# Side-chain replacements in a nanobody against YtxJ

The target is the bacillithiol system redox-active protein YtxJ from Bacillaceae, possibly a single domain of it. The binder is a 121-residue nanobody. All structures and outcomes here come from computation, not from experiment.

Target sequence: MELLTTKEAFEQAVKNNASLVLLKHSLTCPISSKAKRQFVKFHENHEVPSYIIHIQENRDLSDYVAEYFGIKHESPQVFLIKNGEVIFDASHWNVTAKKLEKVVQ

Starting design: QVQLQESGGGLVQPGGSLRLSCAASGFKFSHRNMYWVRQAPEKGLEWVSTINFDGTRIYYADSVKGRFTVSRDNAKNTLYLQMNSLKPEDAAQYYCAKGIYIGGELIPLYRGQGTQVTVSS

The predicted pose of the binder on its target:
Amino acid sequence: MELLTTKEAFEQAVKNNASLVLLKHSLTCPISSKAKRQFVKFHENHEVPSYIIHIQENRDLSDYVAEYFGIKHESPQVFLIKNGEVIFDASHWNVTAKKLEKVVQ
Amino acid sequence: QVQLQESGGGLVQPGGSLRLSCAASGFKFSHRNMYWVRQAPEKGLEWVSTINFDGTRIYYADSVKGRFTVSRDNAKNTLYLQMNSLKPEDAAQYYCAKGIYIGGELIPLYRGQGTQVTVSS
């Protein structure tokens, strides 16, 4: 798993990977801690490039991602991105390994 | 499956008004920024307007500011474009779009069949 901290790193991750998963994570939110555990569980069982944004430390990047995909920012929030397009997103309690596994093919 | 269907186009005189509608389905419309784009014959796509997911941030191309108003009804999954004071240069096929924003430029990944706006004296 890799932390993203810049717009350039985010754009390179999207450009260079046919499939990737991205978690927007809040370091101070209990719901986001559960979401991170689910994201890690998914990553351990799959060979999909996995990225995390720490929202509080990288608010400009988090806002950029929302503008980039045109998707309402939520926290926690996960994206499955294939060929530059978000094909699945989930937020809050819906960030689960099970849901990611259903769509990752 | 993402589906977008535009309607409300037609023939109007210069200075006239039209209201375009876009019915959306197959995605979380209330969580997505939406766009209007247009294409005149033998020209590329021109961005017209952006409205964010809850309608609190709205942007227009300079060529339409003050004349066009974008809005959305998230309960009905519908996007609107009110076009007033229409000019001959506004004649085009109009599309609503869903897409991604890269490097300050919209890439309209999905759009409908469009609706034709014709302005003639």

Numbering runs sequentially along each chain, not by an antibody scheme.

The binder's CDR1 lies along a target loop. His31 and Asn33 form backbone hydrogen bonds with target Lys72 and Gly70, respectively, while Arg32 rests against target Ile71. Binder Lys28 and Arg32 both form salt bridges with target Asp89, and Phe53 of CDR2 leans on target Lys72.

In CDR3, Ile100, Tyr101 and Ile102 meet the target helix carrying Glu67, Tyr68 and Phe69, while Leu109 and Tyr110 sit against Glu85 on a target strand. Each variant is made from the baseline, the best design so far, and compared with it.

## 1. Aspartate in place of Ile100

In the variant with aspartate in place of Ile100, predicted recognition of the target is far poorer than in the baseline. Isoleucine rests against target Phe69, whereas the variant has no reliable placement. A charge is probably costly beside that aromatic ring. Ile100 stays.

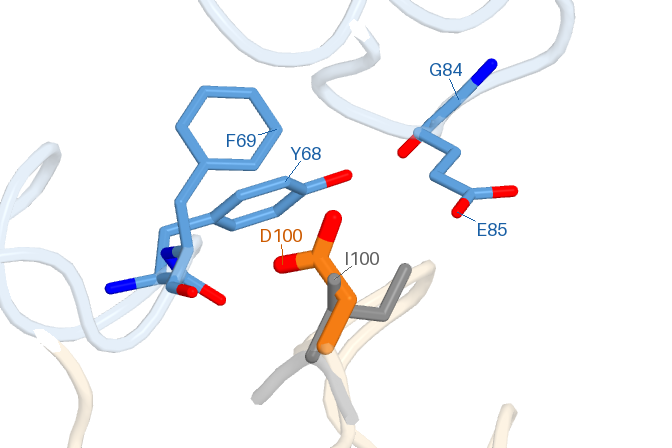
Aspartate (orange) in place of Ile100 (gray), laid onto the earlier design's pose, with target Tyr68, Phe69, Gly84 and Glu85 in blue. Dashes in these pictures mark polar contacts in a single prediction; the description keeps to bonds found in a majority of the models.

## 2. Serine in place of Asn33

The replacement is serine in place of Asn33, and the computed verdict is strongly destabilizing for binding. Asparagine lies against target Gly70, and with serine the docking becomes uncertain. Serine could make the same backbone hydrogen bond, which suggests that the asparagine side chain itself matters. Asn33 is kept.

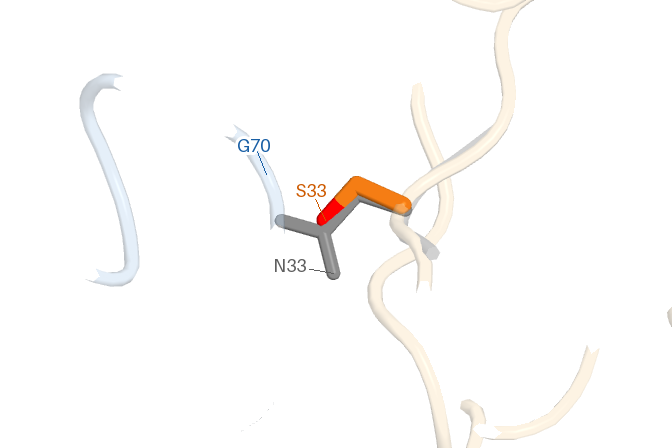
Serine in place of Asn33, beside target Gly70.

## 3. Tyrosine in place of Ile100

Tyrosine in place of Ile100 greatly weakens predicted binding. The isoleucine contact with target Phe69 gives way to a poorly defined complex. Since aspartate also fares badly, the site may need a nonpolar side chain of moderate size. The baseline stands.

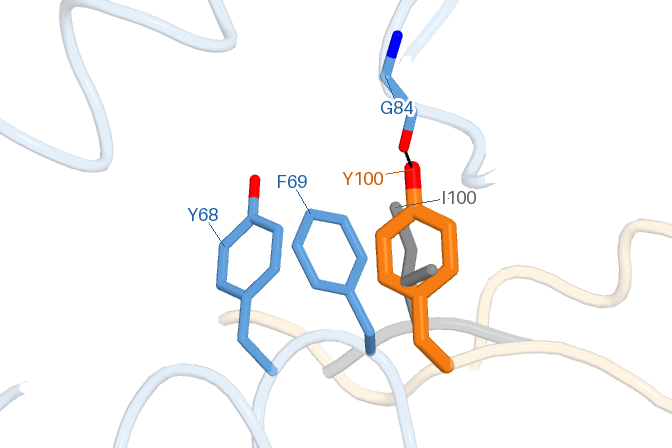
Tyrosine in place of Ile100, with target Tyr68, Phe69 and Gly84.

## 4. Tyrosine in place of His31

If the binder carries tyrosine in place of His31, its complex is expected to form far less readily. Histidine lies against target Lys72 and pairs with its backbone, but the variant finds no dependable fit. The larger rigid ring may be hard to accommodate along this loop. Tyrosine is dropped.

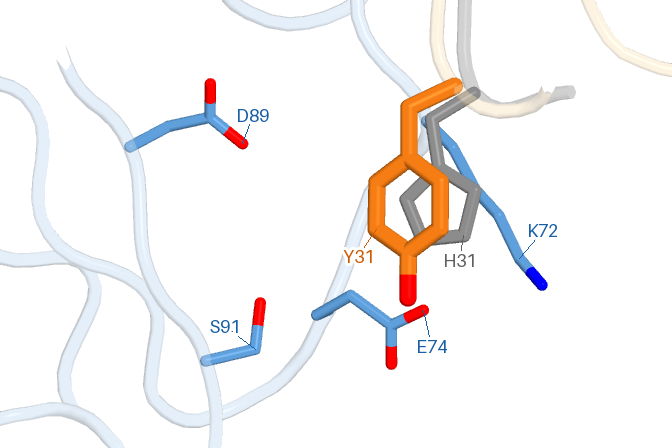
Tyrosine in place of His31, with target Lys72, Glu74, Asp89 and Ser91.

## 5. Lysine in place of His31

The modelled outcome of lysine in place of His31 is a loss in target engagement. The histidine contacts with target Lys72 have no clear successor, because the variant cannot be placed reliably. Repulsion between the two lysines is one possibility, despite acidic target residues nearby. The baseline is unchanged.

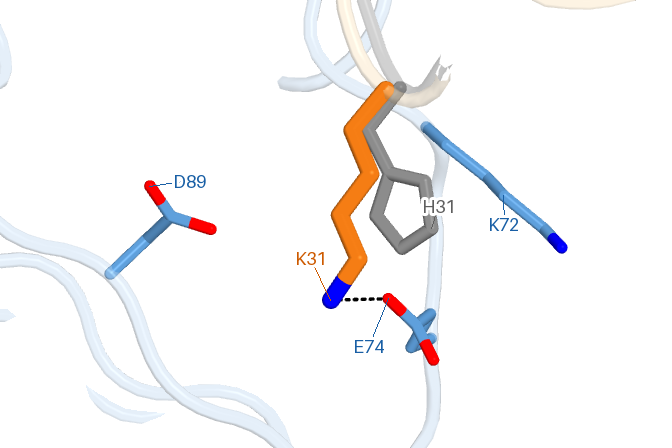
Lysine in place of His31, with target Lys72, Glu74 and Asp89.

## 6. Glycine in place of Arg32

With glycine in place of Arg32, predicted recognition is far poorer than in the baseline. Glycine has no side chain to cover target Ile71 or pair with target Asp89, and no convincing arrangement emerges. Lost packing, lost charge and a looser CDR1 are possible causes that this variant cannot separate. Arg32 stays.

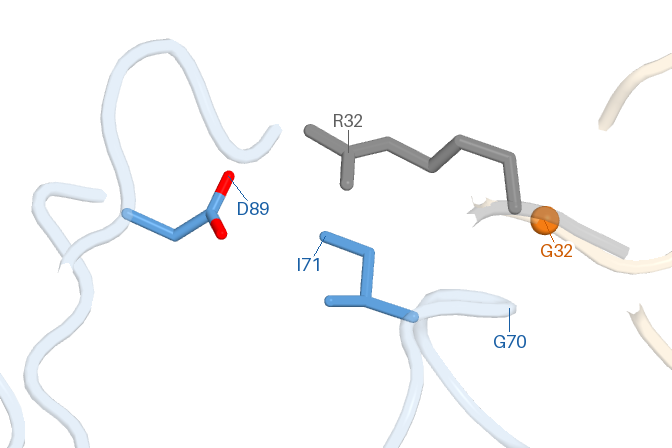
Glycine in place of Arg32, with target Gly70, Ile71 and Asp89.

## 7. Lysine in place of Gly99

For lysine in place of Gly99, the computed verdict is destabilizing for binding. This CDR3 glycine only grazes target Phe69, and with lysine the binder's position is unresolved. A long side chain may lack room, or the loop may need glycine's backbone freedom. Gly99 is retained.

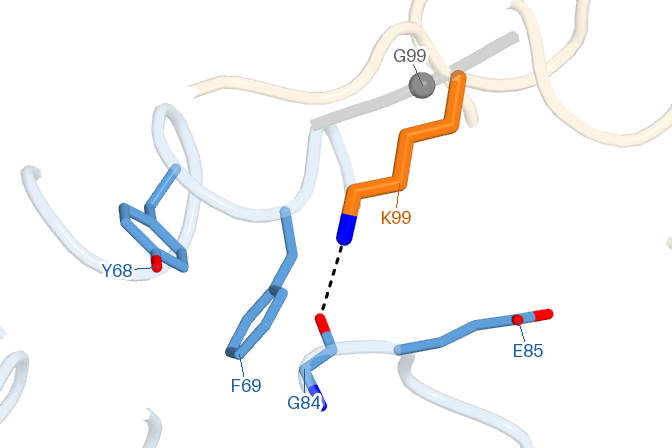
Lysine in place of Gly99, with target Tyr68, Phe69, Gly84 and Glu85.

## 8. Tryptophan in place of Tyr110

Tryptophan in place of Tyr110 sharply weakens modelled binding. Tyrosine both rests on target Glu85 and hydrogen-bonds to it, while the variant has no trustworthy docking. Tryptophan is bulkier and lacks the hydroxyl, so it probably cannot meet the glutamate in the same geometry. Tyr110 stays.

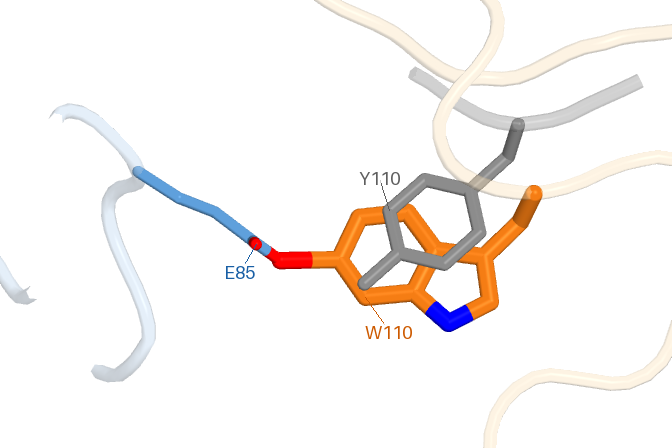
Tryptophan in place of Tyr110, beside target Glu85.

## 9. Methionine in place of His31

If the binder carries methionine in place of His31, its complex is expected to form more readily. Methionine keeps the backbone hydrogen bond and packing with target Lys72, and also reaches target Glu74. Flexible and uncharged, it may follow the loop in a way that neither tyrosine nor lysine can. This variant becomes the baseline.

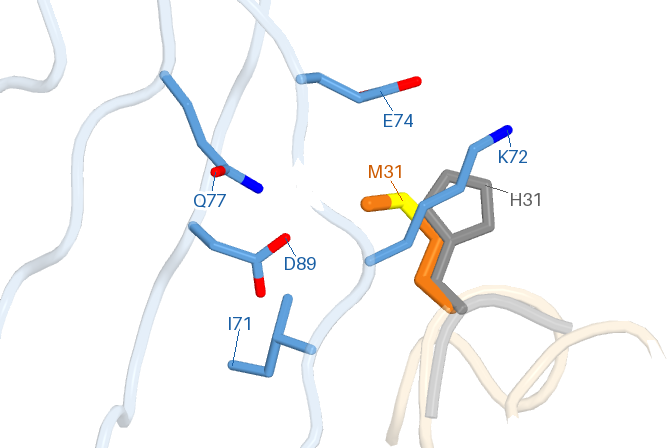
Methionine in place of His31, with target Ile71, Lys72, Glu74, Gln77 and Asp89.

## 10. Tryptophan in place of Phe53

The predicted outcome of tryptophan in place of Phe53 is a loss in engagement. Phenylalanine leans on target Lys72, and tryptophan touches both Lys72 and Ile71. The contacts do not explain the loss, but they show that touching more of the target need not help. Phe53 is kept.

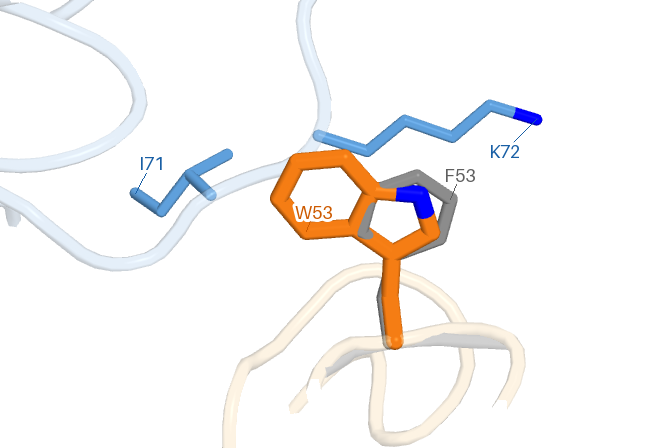
Tryptophan in place of Phe53, with target Ile71 and Lys72.

## 11. Serine in place of Asn33, alongside Met31

With serine in place of Asn33, now in the Met31 design, computed recognition is far poorer than in the baseline. The defined contact with target Gly70 again gives way to an uncertain placement. The preference for asparagine over serine thus holds with either histidine or methionine at binder position 31. Asn33 stays.

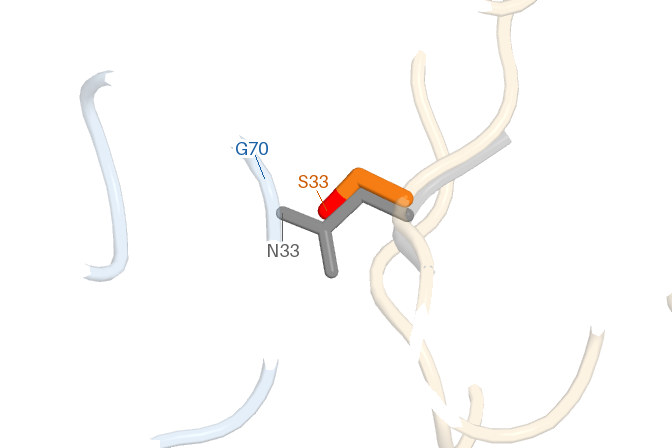
Serine in place of Asn33, shown with target Gly70.

## 12. Alanine in place of Ile102

The replacement is alanine in place of Ile102, and the predicted verdict is strongly stabilizing for binding. Both residues sit against target Tyr68, so no new partner accounts for the gain. A methyl group may let CDR3 settle against the helix more easily than a branched chain does. Ala102 joins Met31 in the baseline.

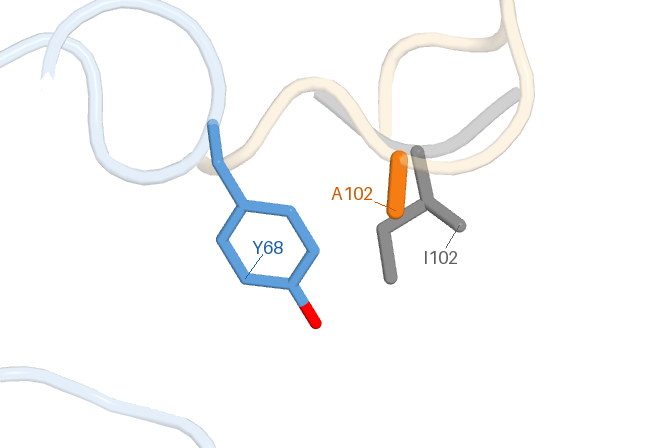
Alanine in place of Ile102, beside target Tyr68.

## 13. Tyrosine in place of Arg32

Tyrosine in place of Arg32 leaves predicted binding about as it is. Tyrosine still covers target Ile71 but gives up the salt bridge with target Asp89, while binder Met31 gains contact with Ile71. Set beside the glycine result, this suggests that bulk matters more than charge here, although the new methionine contact may compensate. The baseline keeps Arg32.

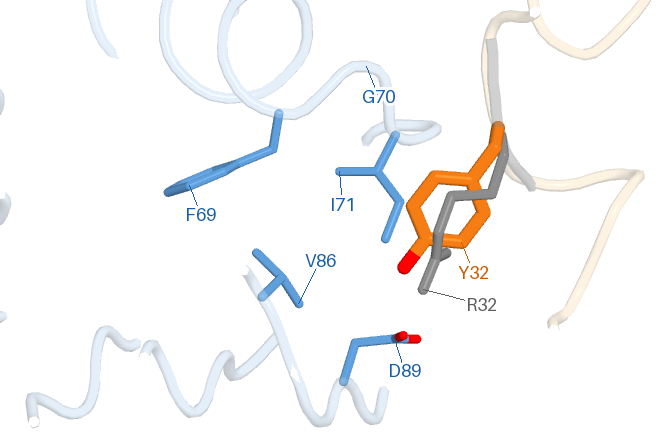
Tyrosine in place of Arg32, with target Phe69, Gly70, Ile71, Val86 and Asp89.

## 14. Tryptophan in place of Ala102

If the binder takes tryptophan in place of Ala102, the complex is expected to form far less readily. Tryptophan still meets target Tyr68 and extends to target Lys15. Alanine outperforms both isoleucine and tryptophan, so bulk here probably hinders the seating of CDR3. Ala102 stays.

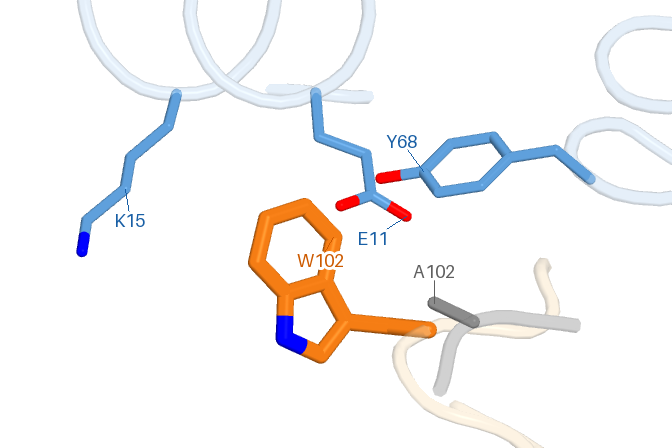
Tryptophan in place of Ala102, with target Glu11, Lys15 and Tyr68.

## 15. Arginine in place of Tyr101

The modelled outcome of arginine in place of Tyr101 is an improvement in engagement. The backbone hydrogen bond with target Tyr68 persists, while tyrosine's contact with target Glu67 disappears. A positive charge near that glutamate may help, but Arg101 shows no salt bridge, so the contacts leave the gain unexplained. Arg101 enters the baseline.

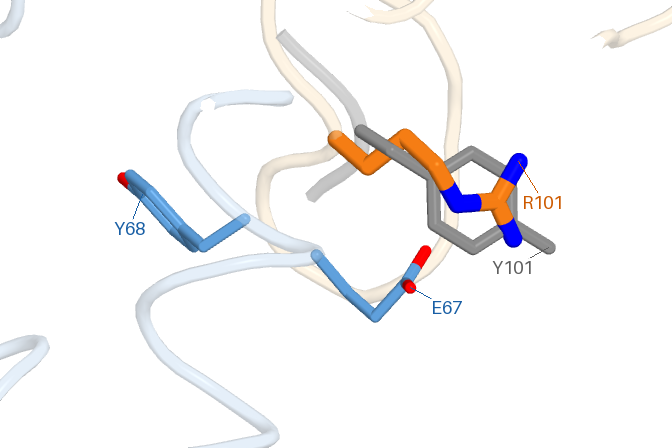
Arginine in place of Tyr101, with target Glu67 and Tyr68.

## 16. Glutamine in place of Tyr35

In the variant with glutamine in place of Tyr35, predicted recognition is far poorer than in the baseline. This CDR1 tyrosine only brushes target Gly70, and glutamine makes no consistent contact. So small a contact hardly explains the loss, and the ring may instead support the binder's own loops. Tyr35 is retained.

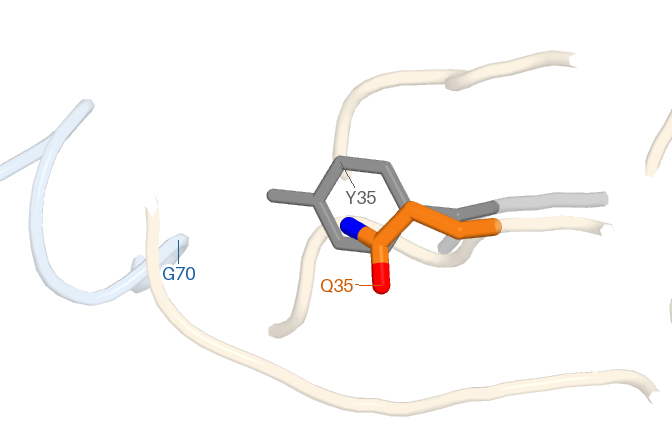
Glutamine in place of Tyr35, with target Gly70.

## 17. Valine in place of Leu109

For valine in place of Leu109, the computed verdict is destabilizing for binding. Leucine lies against target Glu85, whereas valine scarcely reaches it. Both are nonpolar, so the shorter reach is a likely cause. Leu109 stays.

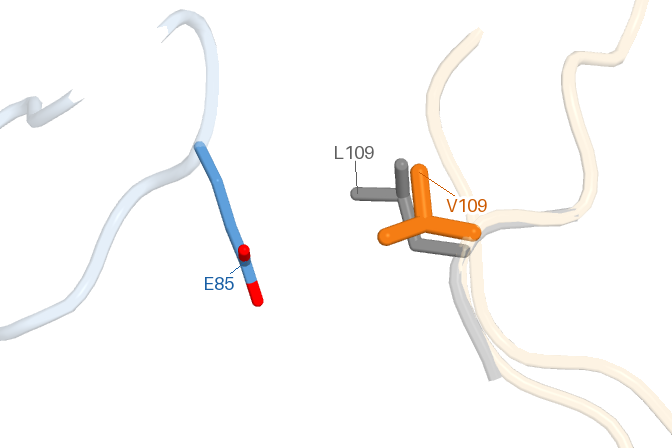
Valine in place of Leu109, beside target Glu85.

## The resulting design

The best design carries methionine in place of His31, arginine in place of Tyr101 and alanine in place of Ile102. Its predicted binding is far better than that of the starting design, and its interface is modelled with confidence.

Final sequence: QVQLQESGGGLVQPGGSLRLSCAASGFKFSMRNMYWVRQAPEKGLEWVSTINFDGTRIYYADSVKGRFTVSRDNAKNTLYLQMNSLKPEDAAQYYCAKGIRAGGELIPLYRGQGTQVTVSS

Compared with the start, binder Ile100 also touches target Tyr68, and Arg57 of CDR2 forms a salt bridge with target Glu67. Neither contact can be assigned to a particular replacement.

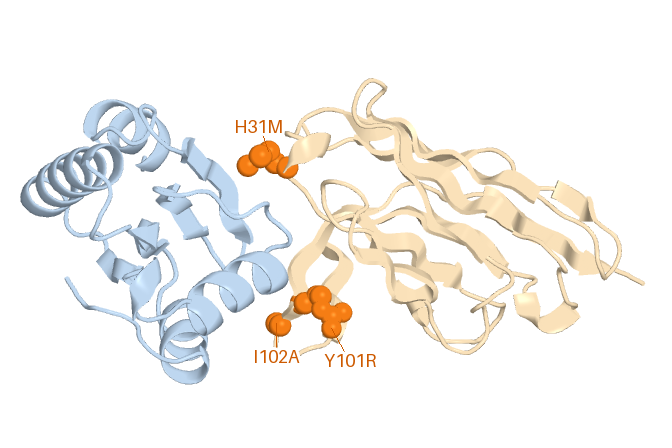
The whole final complex, with the target pale blue, the binder pale orange and the side chains that differ from the start as orange spheres.

## What this target wants from a binder

The predictions favor backbone hydrogen bonds from binder positions 31, 33 and 101 to target Lys72, Gly70 and Tyr68, respectively. Along the target loop, they prefer flexible, neutral methionine at binder position 31, asparagine at 33 and phenylalanine over tryptophan at 53. Position 32 appears to need enough side chain to cover target Ile71, and arginine or tyrosine serves. Binder Lys28 keeps its salt bridge with target Asp89, though no variant tests it.

At the target helix, the favored CDR3 has glycine at 99, nonpolar isoleucine at 100, arginine at 101 and a small alanine at 102. Target Glu85 is best met by the reach of binder Leu109 and the hydrogen bond of Tyr110. Binder Tyr35 seems worth keeping despite its marginal contact.

The predictions disfavor tryptophan at binder positions 53, 102 and 110, tyrosine at 31 and 100, lysine at 31 and 99, and aspartate at 100. They also argue against trimming to glycine at 32, serine at 33 or valine at 109. Overall, they appear to reward side chains sized to each site more than added contact alone.